We start with a nanobody that sits along an exposed strand of its target, an Hsp20/alpha crystallin family protein from Halopiger. Every structure and binding effect here is computed rather than measured, and any of them could be mistaken.

Here is the target: MSTVTTTAPTFPTQRTYDRSTGELTIAVDAFPASIDDATVAVGSSRLRIRIEHDGRVYDRTETPPRSDRAFTTDGKAVYNNGVLTVTVATTRRSR

And here is the starting nanobody: EVQLVESGGGLVQAGGSLRLSCVASGIIGGLKYMAWYRQPPGNERDWVATIRRDKIKYADSVKGRFTVSRDNAKNTLYLQMNSLEPEDTATYYCWDGNLDIWGQGTLVTVSS

Computed backbone of the complex, before any changes:
Amino acid sequence: MSTVTTTAPTFPTQRTYDRSTGELTIAVDAFPASIDDATVAVGSSRLRIRIEHDGRVYDRTETPPRSDRAFTTDGKAVYNNGVLTVTVATTRRSR
Amino acid sequence: EVQLVESGGGLVQAGGSLRLSCVASGIIGGLKYMAWYRQPPGNERDWVATIRRDKIKYADSVKGRFTVSRDNAKNTLYLQMNSLEPEDTATYYCWDGNLDIWGQGTLVTVSS
Repeated sequence: MSTVTTTAPTFPTQRTYDRSTGELTIAVDAFPASIDDATVAVGSSRLRIRIEHDGRVYDRTETPPRSDRAFTTDGKAVYNNGVLTVTVATTRRSR
Repeated sequence: EVQLVESGGGLVQAGGSLRLSCVASGIIGGLKYMAWYRQPPGNERDWVATIRRDKIKYADSVKGRFTVSRDNAKNTLYLQMNSLEPEDTATYYCWDGNLDIWGQGTLVTVSS
């Protein structure tokens, strides 16, 4: 008999910020979801990624990596081999 | 910021037409699960139509008269309303089903 109590696994996620370009990249292992199960929303201070497939939900909000930077509307979402990759640019906040 | 903004409401005579727009700022990769709702004066908010992926569904009361479409290049959801009746008078709301966010609404008044 099983005695193991586990939480449902989250979608594995990697976060990378490139200081030279100012881009934040979020890679989410979303298999077996599709791009149509995902919504990516960006505002100046928040990036939200939501994936829902067969009752499994990924819903994460990211803030700019540095307090003196804001997200721009220049973002991309690419789905390849079960991985959703979101790249969003940042820019320095005005004084 | 991420928000939905409806427009295109107004006063129209029965039998007339209106096209509502819902601009979804901040969404990347296209509009995937969206709906139109309406709230008649003094009543509950009622479902009108849903677009999800490649499927569109309508409430029976609007089927054949209303058409949902979207333009992902403009991040805009549309509701074309034809053959309007006084019973269509309501505030119309846009909803994103993945983000669970609502617009502020646009008022449609259909007069006799």

We number each chain sequentially, without an antibody numbering scheme. The nanobody's first loop, CDR1, pairs with the target backbone to backbone, with hydrogen bonds from Gly26 to target Val42 and from Ile28 to target Val40. Lys32 of that loop and Arg53 of CDR2 reach toward a short target helix carrying Ile35, Asp36 and Asp37. From CDR3, Asn98 and Leu99 lie over target Thr39 and its neighbours. At the nanobody's N-terminus, Glu1 hydrogen bonds to target Ser44, and Val2 rests on target Ala41 and Val42.

The first variant makes the swap G29I in CDR1, and predicted binding is stronger. Glycine has no lasting contact here, whereas isoleucine settles against target Ile35, Val40 and Ala77 and adds a backbone hydrogen bond to Val40. The nanobody's Lys32 loses its hydrogen bonds to the target backbone, but covering that hydrophobic patch probably more than repays the cost. This becomes our working design, the one we build on and compare against.

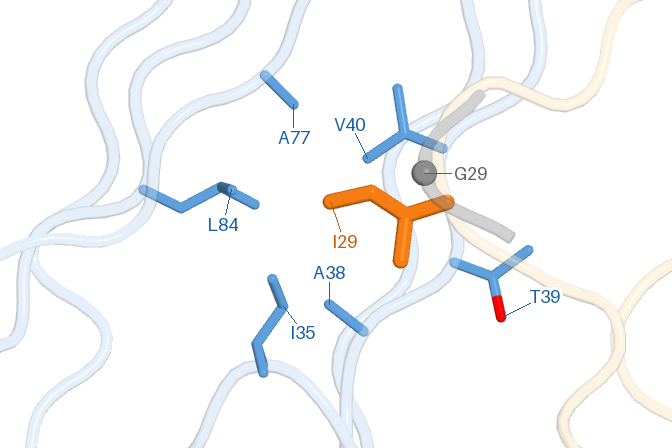
G29I beside target Ile35, Val40 and Ala77, with the old side chain in gray, the new one in orange and target residues in blue. These views use one predicted model apiece and draw its polar contacts as dashes; the text follows the consensus of the predictions, so the two can differ.

Over in CDR3, L99Q brings a large predicted loss. Leucine lies across target Thr39, Ala41 and Arg48; with glutamine, the nanobody cannot be placed reliably. The side chains are similar in size, so the likely trouble is a polar amide on a surface that suits hydrocarbon. We keep leucine.

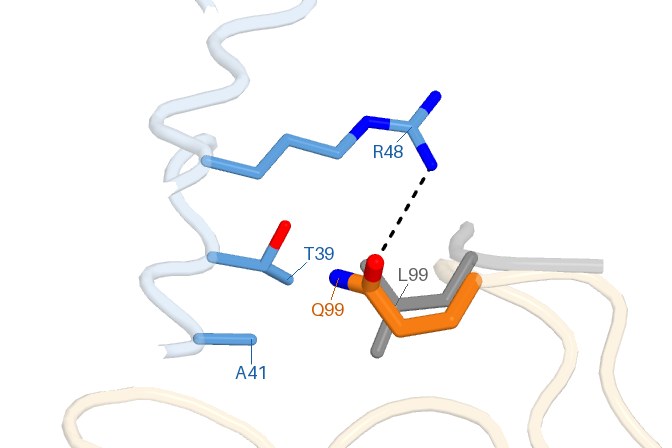
L99Q with target Thr39, Ala41 and Arg48.

Combining G26R in CDR1 with N98Y and L99W in CDR3 gives a poorer predicted binder. Arg26 keeps the backbone bond to target Val42 and adds packing there and on Gly43. Tyr98 touches target Thr39 and Arg50 but lacks asparagine's hydrogen bond, while Trp99 covers leucine's old partners plus Arg50. Nearby, the nanobody's Val2 comes off target Ala41. The bulkier side chains reach more of the target yet may fit it less well, though we cannot single out one swap. None is kept.

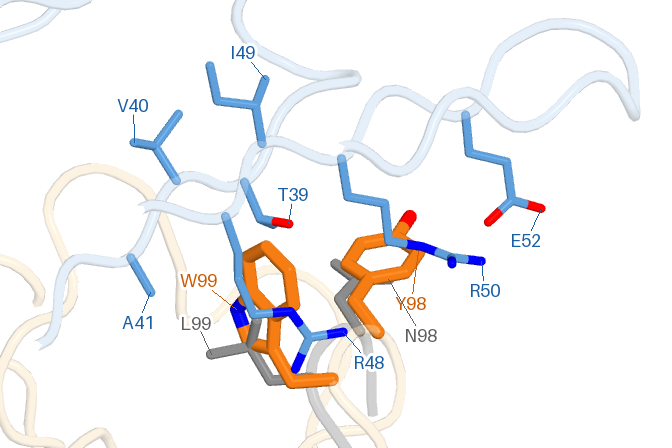
N98Y and L99W near target Thr39, Ala41, Arg48 and Arg50.

Now take one swap in each loop, I28T, R53N and L99Y: predicted binding is much weaker. In the working design, Ile28 nestles against target Val40, Val42, Gly75 and Lys76, Arg53 forms a salt bridge with target Asp37, and Leu99 covers the strand's face. The variant shrinks a hydrophobic side chain, removes a charge and adds a ring all at once. It yields no trustworthy arrangement to tell us which matters most, and we set it aside.

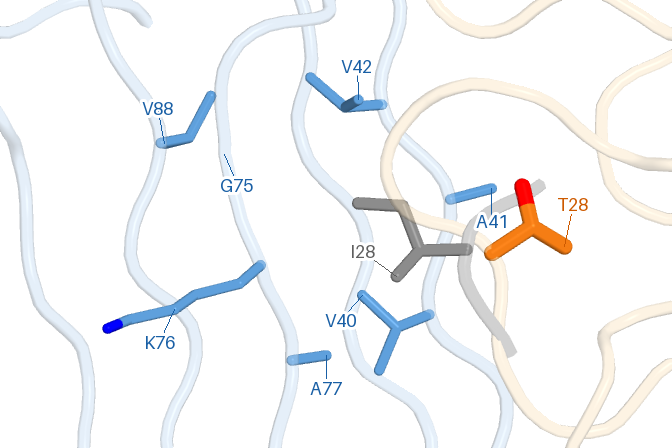
I28T among target Val40, Val42, Gly75 and Lys76.

The CDR1 variant G30T is a far poorer predicted binder. Gly30 only grazes target Thr39, and the threonine version has no dependable placement, so contacts don't explain this. Perhaps the loop needs a backbone shape that glycine adopts easily, or has no room for a branched side chain. Glycine stays.

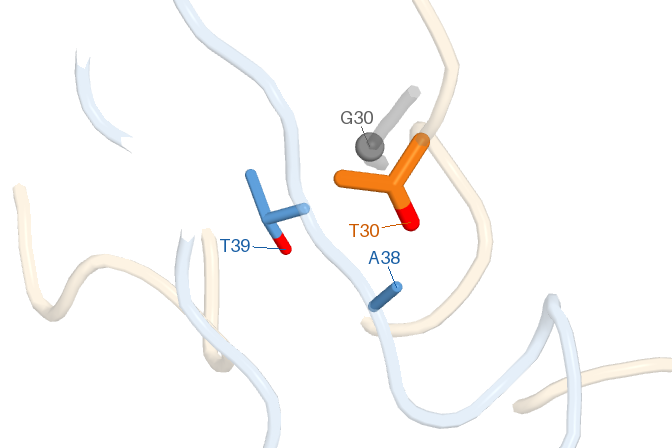
G30T next to target Ala38 and Thr39.

In the same loop, I28R makes predicted binding much weaker. Isoleucine fits against target Val40 and Val42, and with arginine the way the chains meet becomes uncertain. A long, charged side chain is presumably hard to accommodate against those valines, so Ile28 remains.

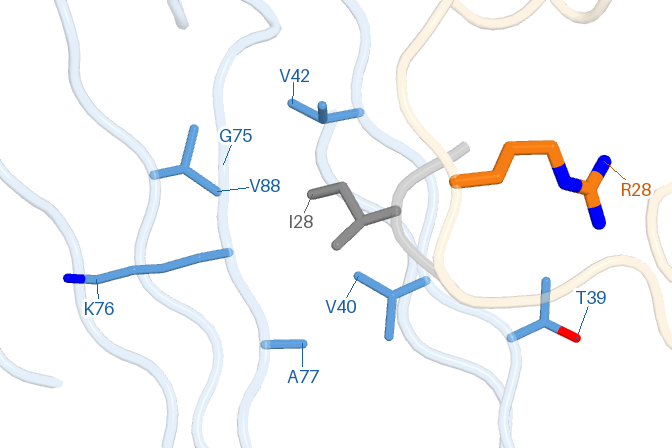
I28R, laid onto the earlier design's pose, with target Val40, Val42, Gly75 and Lys76.

One position along, I29P gives a large predicted loss. Ile29 offers both side-chain packing and a backbone hydrogen bond with target Val40. Proline has no amide hydrogen to donate, and its ring restricts the backbone, so it plausibly disrupts the pairing, although we have no reliable complex in which to see that. We stay with isoleucine.

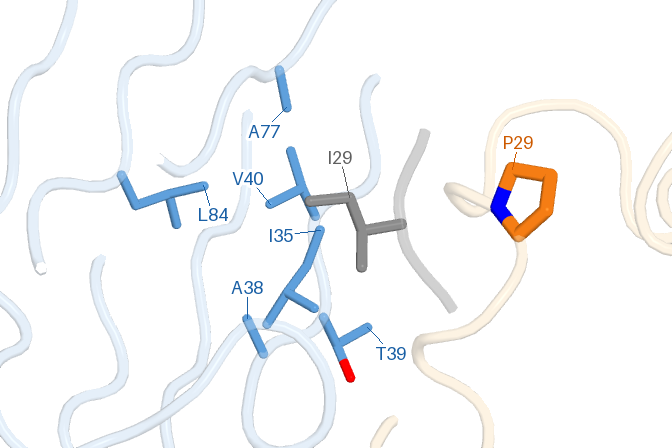
I29P, overlaid on the earlier design's pose, with target Ile35, Val40 and Ala77.

With G26L, I27V and I29L together in CDR1, predicted binding is weaker. The backbone bonds survive, and Leu26 adds packing on target Val42. Val27, like the isoleucine before it, hardly meets the target, while Leu29 reaches the same hydrophobic patch plus target Ala38. The losses appear in CDR3, where Asn98 stops packing against target Thr39 and Leu99 leaves target Ala41. Reshaping one loop may shift how the other sits, but we cannot say which swap is responsible. All three are dropped.

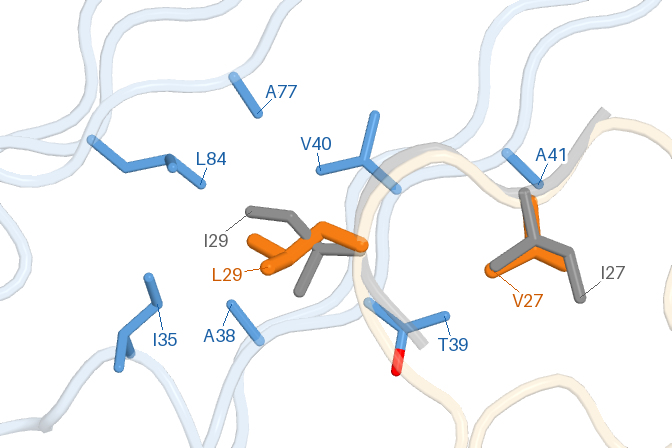
I27V and I29L with target Ile35, Ala38, Val40, Ala41 and Ala77.

What about L99Y on its own in CDR3? It is a much poorer predicted binder. Leucine's fit over target Thr39, Ala41 and Arg48 gives way to an unresolved interface. Taken with glutamine, and more loosely with the tryptophan combination, this suggests a preference for a moderately sized aliphatic side chain. Leu99 stays in place.

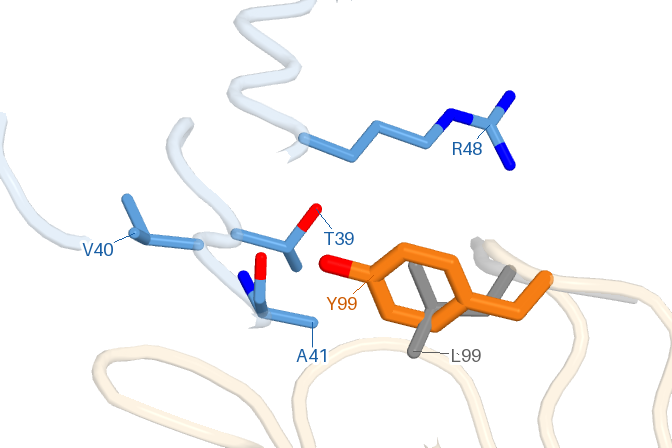
L99Y beside target Thr39, Ala41 and Arg48.

Next come I28T and G30N in CDR1 with R52E in CDR2, and the predicted loss is large. Of the original residues, Ile28 is well packed, while Gly30 and Arg52 merely brush target Thr39 and Glu52, respectively. The variant has no convincing docked position. Lost hydrophobic packing, a less flexible loop and repulsion from target Glu52 are all possible causes that we cannot separate. The working design is unchanged.

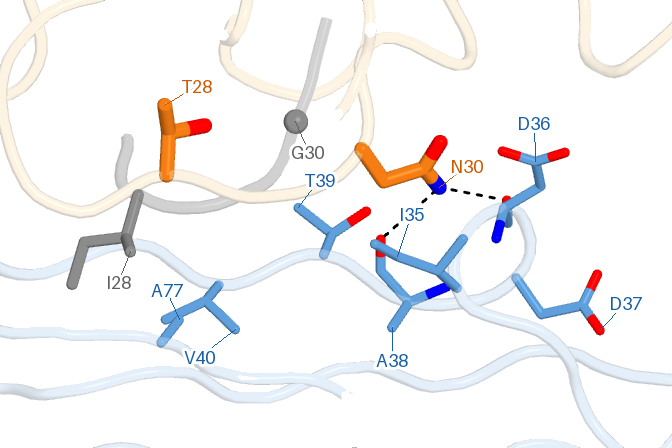
I28T and G30N with the target stretch from Ile35 to Val40, and Ala77.

Back in CDR3, N98V produces a predicted gain. Asparagine both hydrogen bonds to target Thr39 and packs against it; valine keeps only the packing. Elsewhere, the nanobody's Lys32 picks up contact with target Asp36. An exposed hydrogen bond is often worth little because water offers a substitute, so a compact nonpolar group against threonine may be the better trade. Val98 joins Ile29 in the working design.

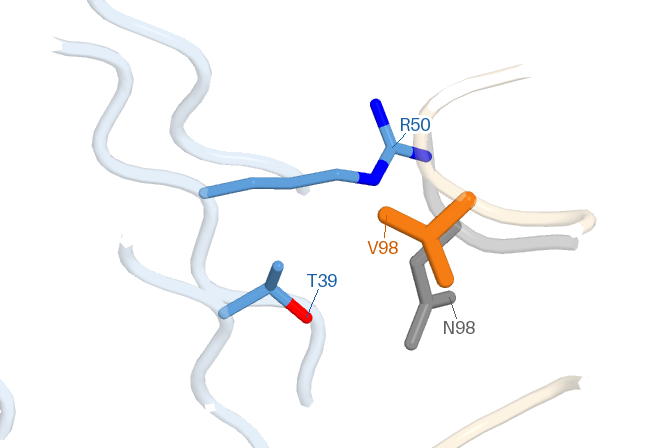
N98V with target Thr39 and Arg50.

In CDR2, R53A weakens predicted binding. Arginine leans on target Asp37 and forms a salt bridge with it, whereas alanine makes no sustained contact. That charge pairing at the acidic helix appears to contribute, so we retain arginine.

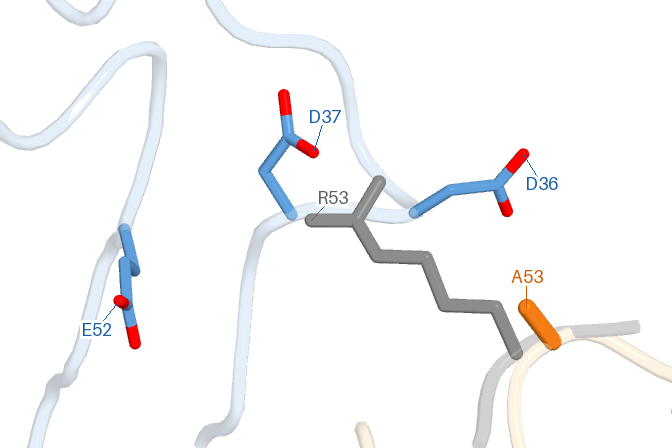
R53A near target Asp36, Asp37 and Glu52.

The CDR1 swap I29F leaves us with a far poorer predicted binder. Phenylalanine preserves the backbone bond and the packing on target Ile35, Val40 and Ala77, losing Thr39 and reaching Leu84. Those contacts hardly account for so large a drop. The rigid ring may fit awkwardly where isoleucine sits comfortably, and we don't take it forward.

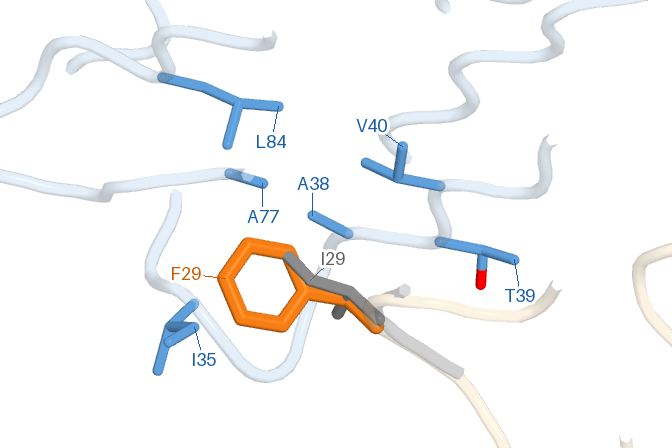
I29F among target Ile35, Val40, Ala77 and Leu84.

With R53K in CDR2, predicted binding is about the same. Lysine gives up arginine's packing on target Asp37 but maintains the salt bridge. Set beside the alanine result, this suggests that the positive charge matters more than which side chain delivers it. With no clear gain, the working design stands.

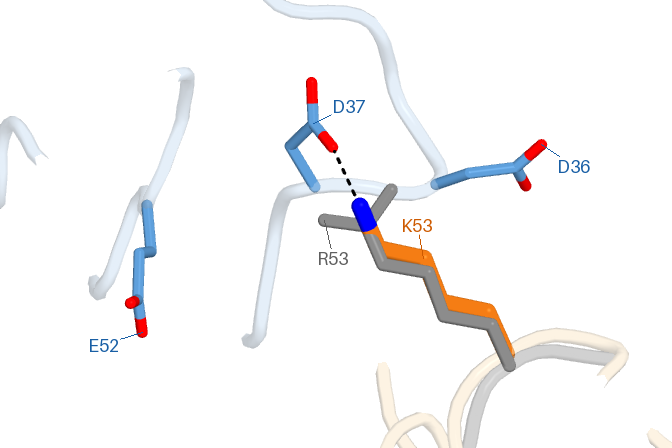
R53K beside target Asp36, Asp37 and Glu52.

V98L lengthens a CDR3 side chain by one carbon, and predicted binding is much weaker. Valine rests on target Thr39; leucine leaves it, lying against target Arg50 and making a backbone hydrogen bond to target Arg48. The longer side chain seems to sit differently, and its new contacts apparently don't compensate. We keep valine.

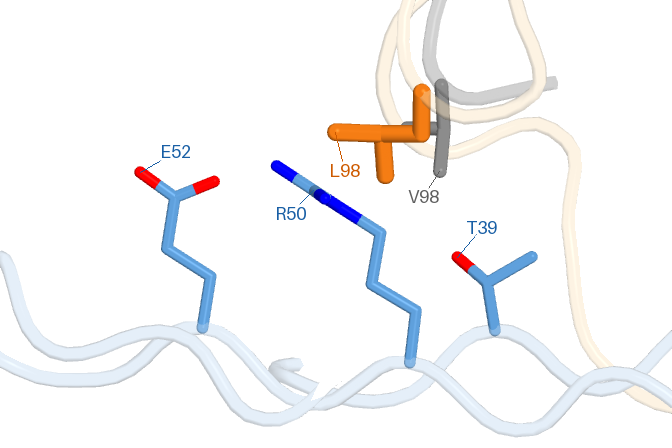
V98L with target Thr39, Arg50 and Glu52.

Putting I27V in CDR1 together with R53K and K57T in CDR2 makes a better predicted binder. Position 27 still only skims target Val40 and Ala41, Lys53 preserves both the packing and the salt bridge at target Asp37, and position 57 has no stable contact before or after. Meanwhile Lys32 gains contact with target Ala38, and Leu99 loses target Arg48. These changes offer no clear explanation. R53K alone makes little difference, and neither of the other swaps is tested alone, so the credit goes to the combination, which we carry forward.

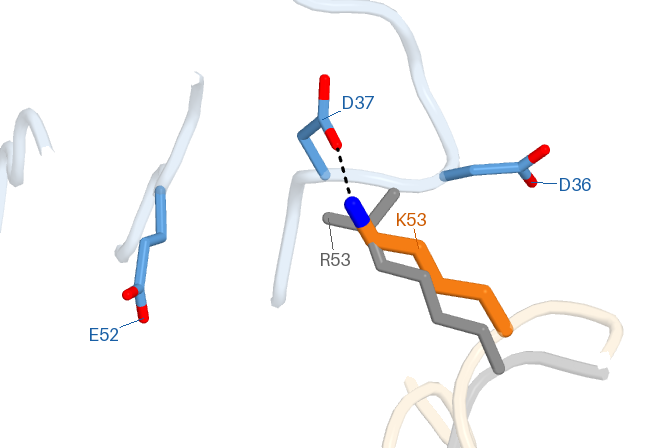
R53K in this combination, with target Asp36, Asp37 and Glu52.

That variant is the best design overall, carrying I27V, G29I, R53K, K57T and N98V. Its predicted binding is much stronger than that of the starting nanobody, with moderate confidence in the modelled interface.

Here is its sequence: EVQLVESGGGLVQAGGSLRLSCVASGVIIGLKYMAWYRQPPGNERDWVATIRKDKITYADSVKGRFTVSRDNAKNTLYLQMNSLEPEDTATYYCWDGVLDIWGQGTLVTVSS

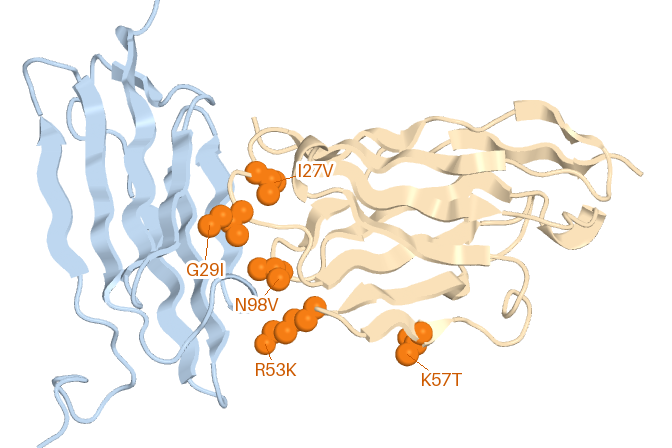
The whole final complex, with the target in pale blue, the nanobody in pale orange and the side chains that differ from the start as orange spheres.

So what does this target want from a binder? The predictions favor a CDR1 whose backbone pairs with target Val40 and Val42 through positions 26, 28 and 29, with isoleucines at 28 and 29 covering the hydrophobic surface formed by those valines and target Ile35 and Ala77. They favor keeping glycine at nanobody position 30, possibly for the loop's shape. In CDR3 they favor modest aliphatic side chains, with Val98 on target Thr39 and Leu99 across Thr39 and Ala41. At the acidic helix, either arginine or lysine at 53 can pair with target Asp37, and the final model also pairs Lys32 with target Asp36.

The same predictions argue against arginine at nanobody position 28, proline or phenylalanine at 29, threonine at 30, loss of the charge at 53, leucine at 98, and glutamine or tyrosine at 99. Along this strand, they favor nonpolar side chains of closely matched size, even where a larger one would touch more of the target.